Q: The target is an S26 family signal peptidase from Aeromonas: MTKQHYLLAGTLCAAAIMSTLPSYLVMPISSSVRPSLLIKLSGVTPKKGDYVTFELHNDKLKGGHAFLTKRVGCVAGDTLENRAGAFFCNGDFMVIALDKDGYGRALSQFIFNGIIPANKAFMVGDNPNSYDSRYWGLTPLDNAVYSFPIF

The starting design is a 63-residue minibinder: NEEDKREIDPRYLQLARVILKERAKGEDSEKFKDLMEAFASLSPEQKRELQRAIERLEREEAQ

Predicted complex (target, then binder):
Amino acid sequence: MTKQHYLLAGTLCAAAIMSTLPSYLVMPISSSVRPSLLIKLSGVTPKKGDYVTFELHNDKLKGGHAFLTKRVGCVAGDTLENRAGAFFCNGDFMVIALDKDGYGRALSQFIFNGIIPANKAFMVGDNPNSYDSRYWGLTPLDNAVYSFPIF
Amino acid sequence: NEEDKREIDPRYLQLARVILKERAKGEDSEKFKDLMEAFASLSPEQKRELQRAIERLEREEAQ
Repeated sequence: MTKQHYLLAGTLCAAAIMSTLPSYLVMPISSSVRPSLLIKLSGVTPKKGDYVTFELHNDKLKGGHAFLTKRVGCVAGDTLENRAGAFFCNGDFMVIALDKDGYGRALSQFIFNGIIPANKAFMVGDNPNSYDSRYWGLTPLDNAVYSFPIF
Repeated sequence: NEEDKREIDPRYLQLARVILKERAKGEDSEKFKDLMEAFASLSPEQKRELQRAIERLEREEAQ
């Protein structure tokens, strides 16, 4: 194989890699999380504090579902408490639920006090006004994909 | 001091906003009292962060 063949093969490999790269990238549409660009990494088990990307099915969403990126706030085996609208994970304050959104519309908060069951997590945005588990409740981790923040 | 200059955690800013809103309804408000009880058990460092958030918002309101 000549040097030209190695250079051509290397260029084609780089182009093939670049053509598949967008399928692993996430740009959150809302400003609910701080990162602007993340990369999905299958095979990494998410932990508290990690970002994950998942599909939420909710009859209140336009179209019945949305793909969302959130931070994992509290996980299976942890004690989750809602005390006067404030959510605590193992006694540590996480977030407080609002009773109205930014447009003045009523928000119903998730009521839960106990140990988070297997395969469930409490998801939070970085933005205080994030629509997240404060309102929709516990999120299954089956389809949640660890998402590493790039910037 | 350095703590006074650093950015306040947005979670505690939101908590402070809710607390101040409920206090404005009256300090005998049942929800205000419930919030104060819920946060009485915070660690000293968490209480300090909440206090910083409240003081920031009160300064902004006074301007």

Where do they meet?

A: All structures and binding effects here come from evaluating computer models, not from measurement. The site includes target strand residues R83, A86, F88 and F93 through I96, and loop residues A84, L98 and P128. The binder's first helix covers F93 through I96, L98 and P128, and its second covers the rest. Each design is compared with the template, the best so far.

Q: What does L to V at binder position 50 do?

A: Predicted binding is essentially unchanged, so the template stays. Neither side chain, in the third helix, keeps contact with the target.

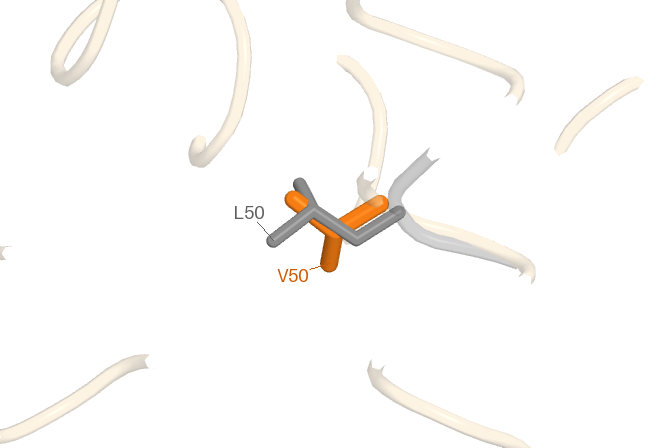
L to V at position 50, old side chain gray and new orange, with no target residue (blue in these close-ups) near enough to draw. The close-ups each come from a single predicted structure, whose polar contacts are dashed; only those that persist from model to model count as bonds in the text.

Q: And E to Q at position 37?

A: The predicted effect is neutral, and the edit is dropped. E37, in the second helix, only grazes target R83, and Q37 makes no lasting contact, so the charge seems dispensable.

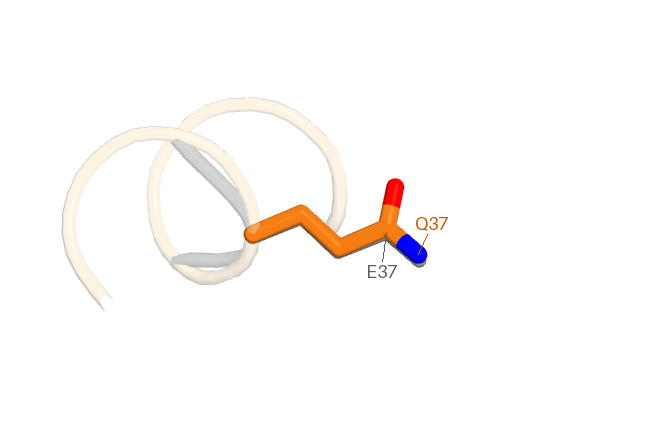
E to Q at position 37, with no target residue in range.

Q: What about A to W at position 38?

A: The calculation strongly disfavors it. A38, in the second helix, rests against target R83, whereas W38 yields no reliable bound model. The bulky rings may not fit.

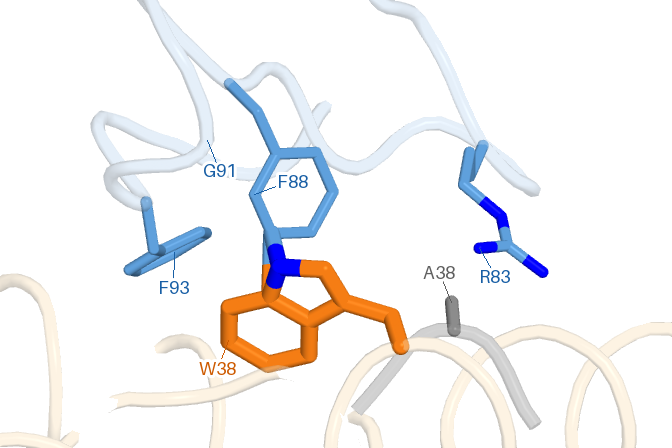
A to W at position 38, with target R83, F88, G91 and F93.

Q: L to I at position 35?

A: It is predicted to bind far worse. L35, in the second helix, touches target A84, but with isoleucine the binder's placement becomes uncertain. Branching next to the backbone may disturb the helix or its fit.

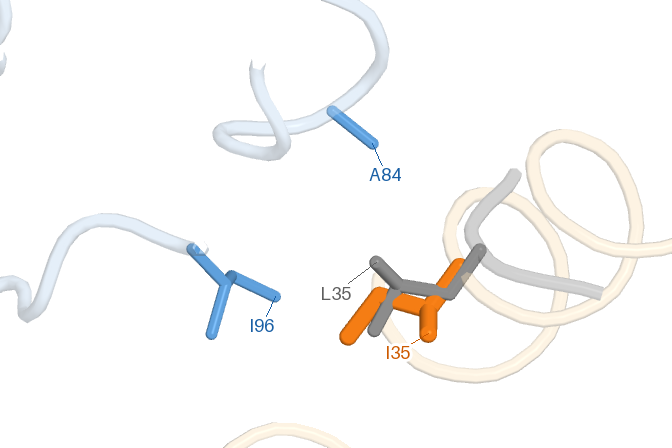
L to I at position 35, with target A84 and I96.

Q: L to Q at position 13?

A: Predicted binding hardly moves, and the template stands. This first-helix position has no sustained target contact, whether oily or polar.

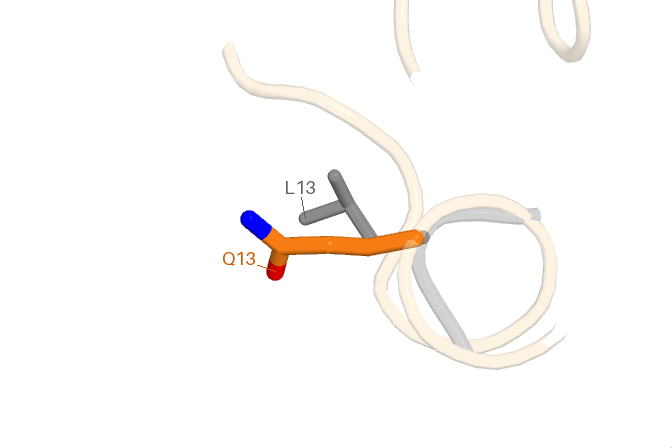
L to Q at position 13, with no target residue nearby.

Q: D to E at position 4?

A: The calculation is indifferent, so D4 stays. This loop residue keeps its charge and engages the target in neither form.

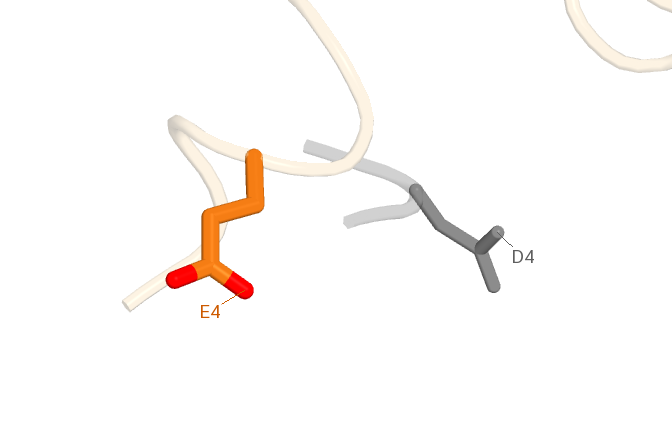
D to E at position 4, the old binder overlaid on the new pose, with no target residue in range.

Q: L to V at position 15?

A: This is predicted to boost binding and becomes the template. Both side chains reach from the first helix to target F93 and I96, so the contacts don't explain the gain. Perhaps the smaller valine seats more snugly on this hydrophobic patch.

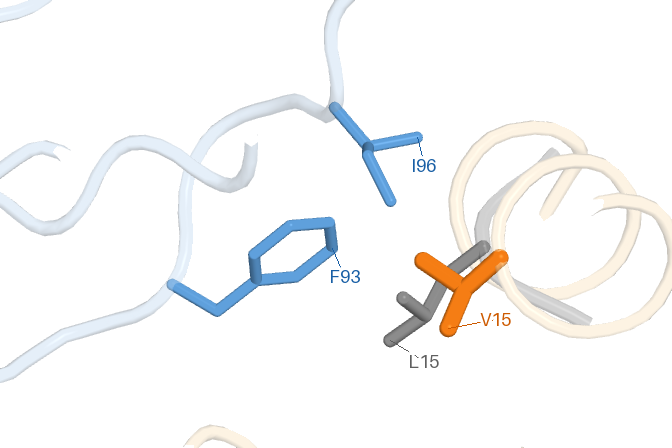
L to V at position 15, with target F93 and I96.

Q: Q to I at position 14, together with F to L at 39?

A: The predicted effect is strongly negative. In the template, Q14 lies against target I96, L98 and P128 and hydrogen-bonds to N129, while F39 meets A86, F88 and F93. The edits remove a polar amide and an aromatic ring, and no dependable pose emerges. Either could be responsible.

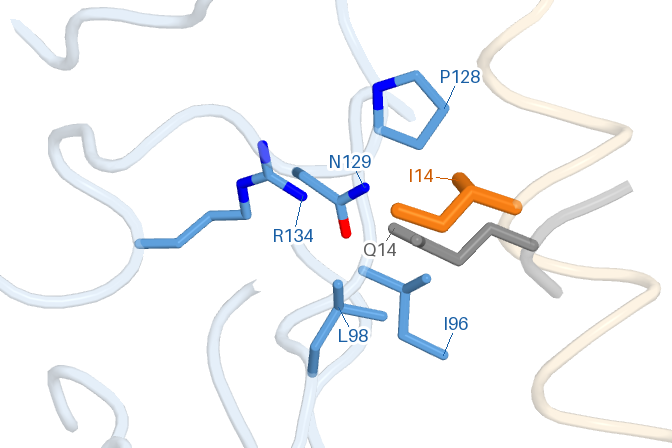
Q to I at position 14, with target I96, L98, P128, N129 and R134.

Q: A to M at position 38?

A: The calculation favors it, making this the template. Alanine reaches only target R83, while methionine extends to A86 and F88 too. Binder F39 gives up its contacts, but L42 gains F88 and Q46 hydrogen-bonds to the G91 backbone. A slim, flexible chain plausibly fills space that tryptophan cannot fit.

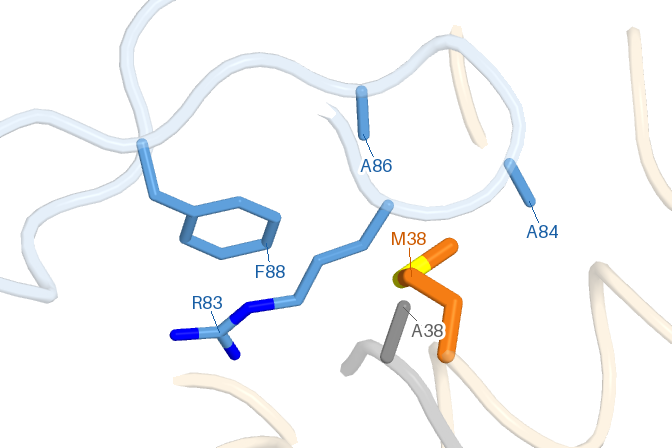
A to M at position 38, with target R83, A84, A86 and F88.

Q: Q to R at position 14?

A: Predicted binding diminishes sharply. Arginine retains glutamine's contacts with target I96, L98 and P128, and even the N129 hydrogen bond, so these offer no explanation. Its length or charge may suit this partly hydrophobic spot poorly.

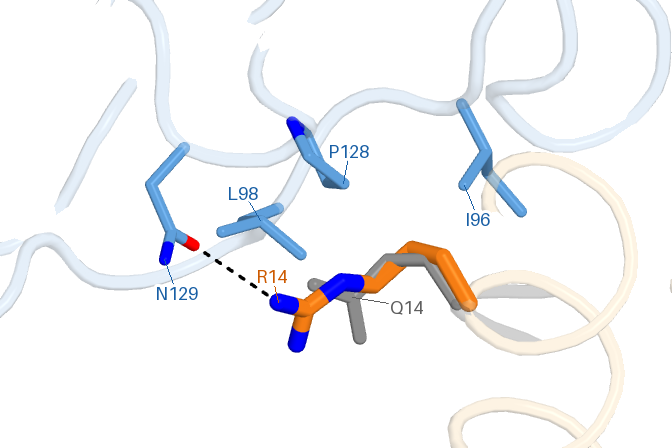
Q to R at position 14, with target I96, L98, P128 and N129.

Q: L to I at position 35, plus Q to I at 46?

A: The pair is heavily disfavored by the calculation and has no trustworthy pose. In the template, L35 touches target A84, and Q46, in the third helix, bonds to the G91 backbone, which isoleucine's side chain cannot do. Since I35 alone was damaging earlier, the cost of I46 is unknown.

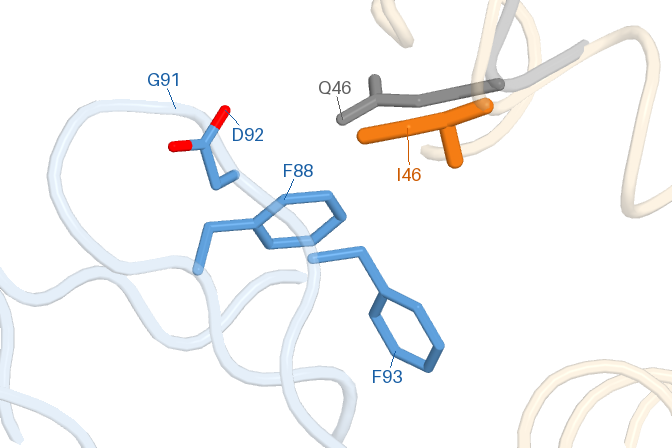
Q to I at position 46, overlaid on the earlier pose, with target F88, G91, D92 and F93.

Q: V to A at position 18?

A: This design is predicted to bind much worse. V18, in the first helix, presses against target I96, which alanine scarcely reaches. Binder R11 also loses its hydrogen bond to the M94 backbone, suggesting that valine's bulk helps position the helix.

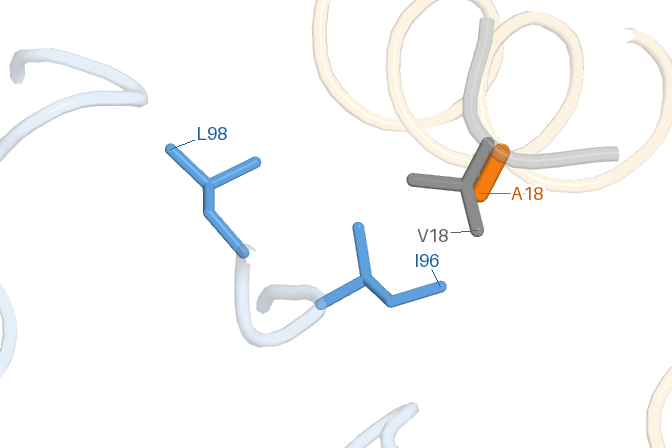
V to A at position 18, with target I96 and L98.

Q: K to Q at position 21, with M to I at 38?

A: The predicted effect is large and negative, with no convincing complex. The first edit removes the charge behind a salt bridge from the first helix to target D99. The second puts a shorter, branched chain where methionine spans R83, A86 and F88. Their effects can't be separated.

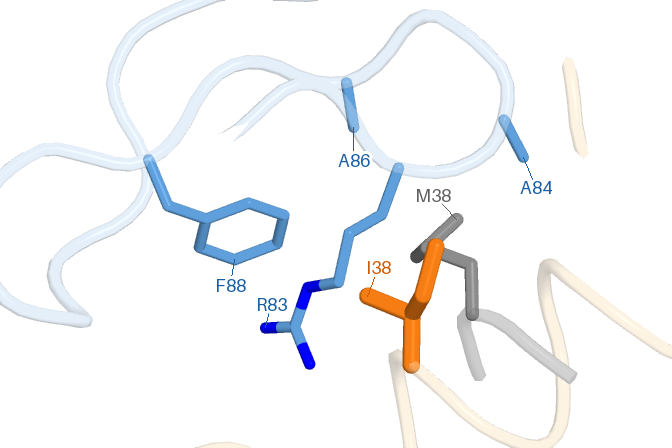
M to I at position 38, with target R83, A84, A86 and F88.

Q: L to G at position 42?

A: It is predicted to diminish binding. Loop residue L42 covers target F88, and glycine has no side chain to do so. Binder M38 also loses A86, and S41 its hydrogen bond to R83. New contacts from R11 to M94, K31 to A84 and D34 to R83 apparently don't compensate.

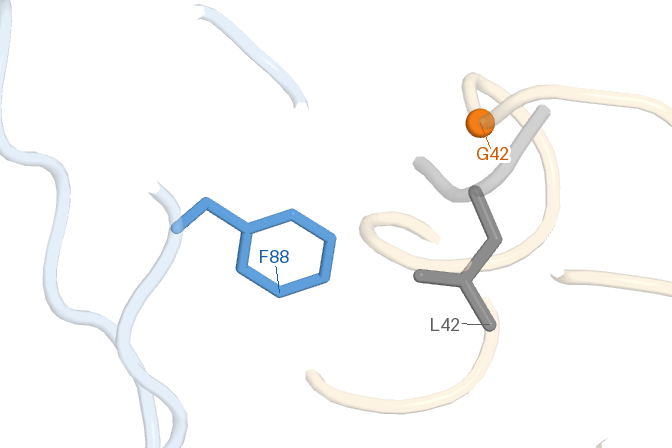
L to G at position 42, with target F88.

Q: R to L at position 11, and Q to N at 14?

A: The calculation strongly disfavors them and finds no reliable placement. R11, in the first helix, leans on target F93 and hydrogen-bonds to the F93 and M94 backbone, bonds that leucine's side chain cannot make. Asparagine may be too short to replace Q14 at I96, L98, P128 and N129. Either edit could account for the drop.

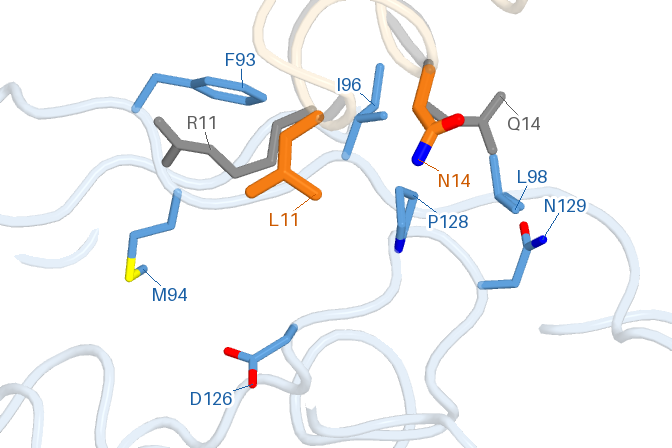
Q to N at position 14 and R to L at 11, overlaid on the earlier pose, with target F93, M94, I96, L98, D126, P128 and N129.

Q: R to H at position 11, and L to V at 50?

A: This design is predicted to bind better and becomes the template. H11 keeps the contact with target F93, adds V95 and P128, and trades arginine's hydrogen bonds for ones to the G125 and D126 backbone. Binder L35 loses A84. Position 50 remains out of contact and its edit was neutral earlier, so histidine's compact, polar ring is the likelier cause, though it is never tried alone.

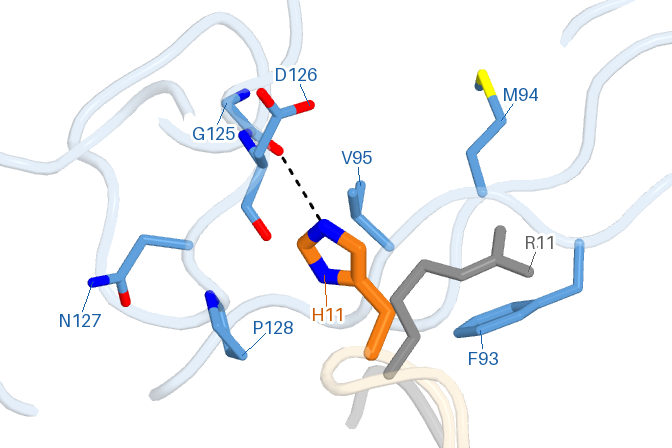
R to H at position 11, with target F93, M94, V95, G125, D126, N127 and P128.

Q: Y to I at position 12, with Q to W at 46?

A: The predicted effect is negative. Position 12, in the first helix, touches target F93 either way. W46 also meets F93 but gives up the G91 backbone bond, and binder Q14 loses its bond to N129. The lost hydrogen bonds may matter, but neither edit is isolated.

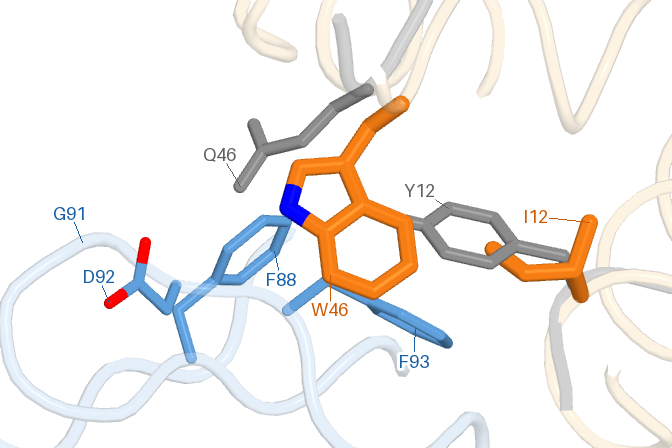
Q to W at position 46 and Y to I at 12, with target F88, G91, D92 and F93.

Q: Which design is best overall?

A: The one carrying H11, V15, M38 and V50, which has a confidently modelled interface and is predicted to bind far better than the start: NEEDKREIDPHYLQVARVILKERAKGEDSEKFKDLMEMFASLSPEQKREVQRAIERLEREEAQ

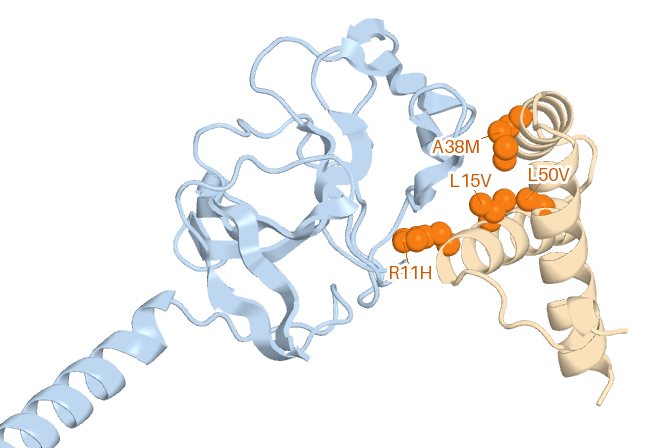
The final complex, target pale blue and binder pale orange, with side chains that differ from the start as orange spheres.

Q: What does this target want from a binder?

A: The predictions favor well-fitted hydrophobic side chains over its strands: valines at binder positions 15 and 18 against target I96, with V15 also on F93, flexible methionine at 38 across R83, A86 and F88, and leucine at 42 on F88. Around these they favor hydrogen bonders: glutamine at 14 for N129 and, less certainly, histidine at 11 for the G125 and D126 backbone and glutamine at 46 for the G91 backbone.

They argue against tryptophan at 38, isoleucine at 35, arginine at 14, and trimming 18 to alanine or 42 to glycine. Positions 4, 13, 37 and 50 appear tolerant of the edits tried.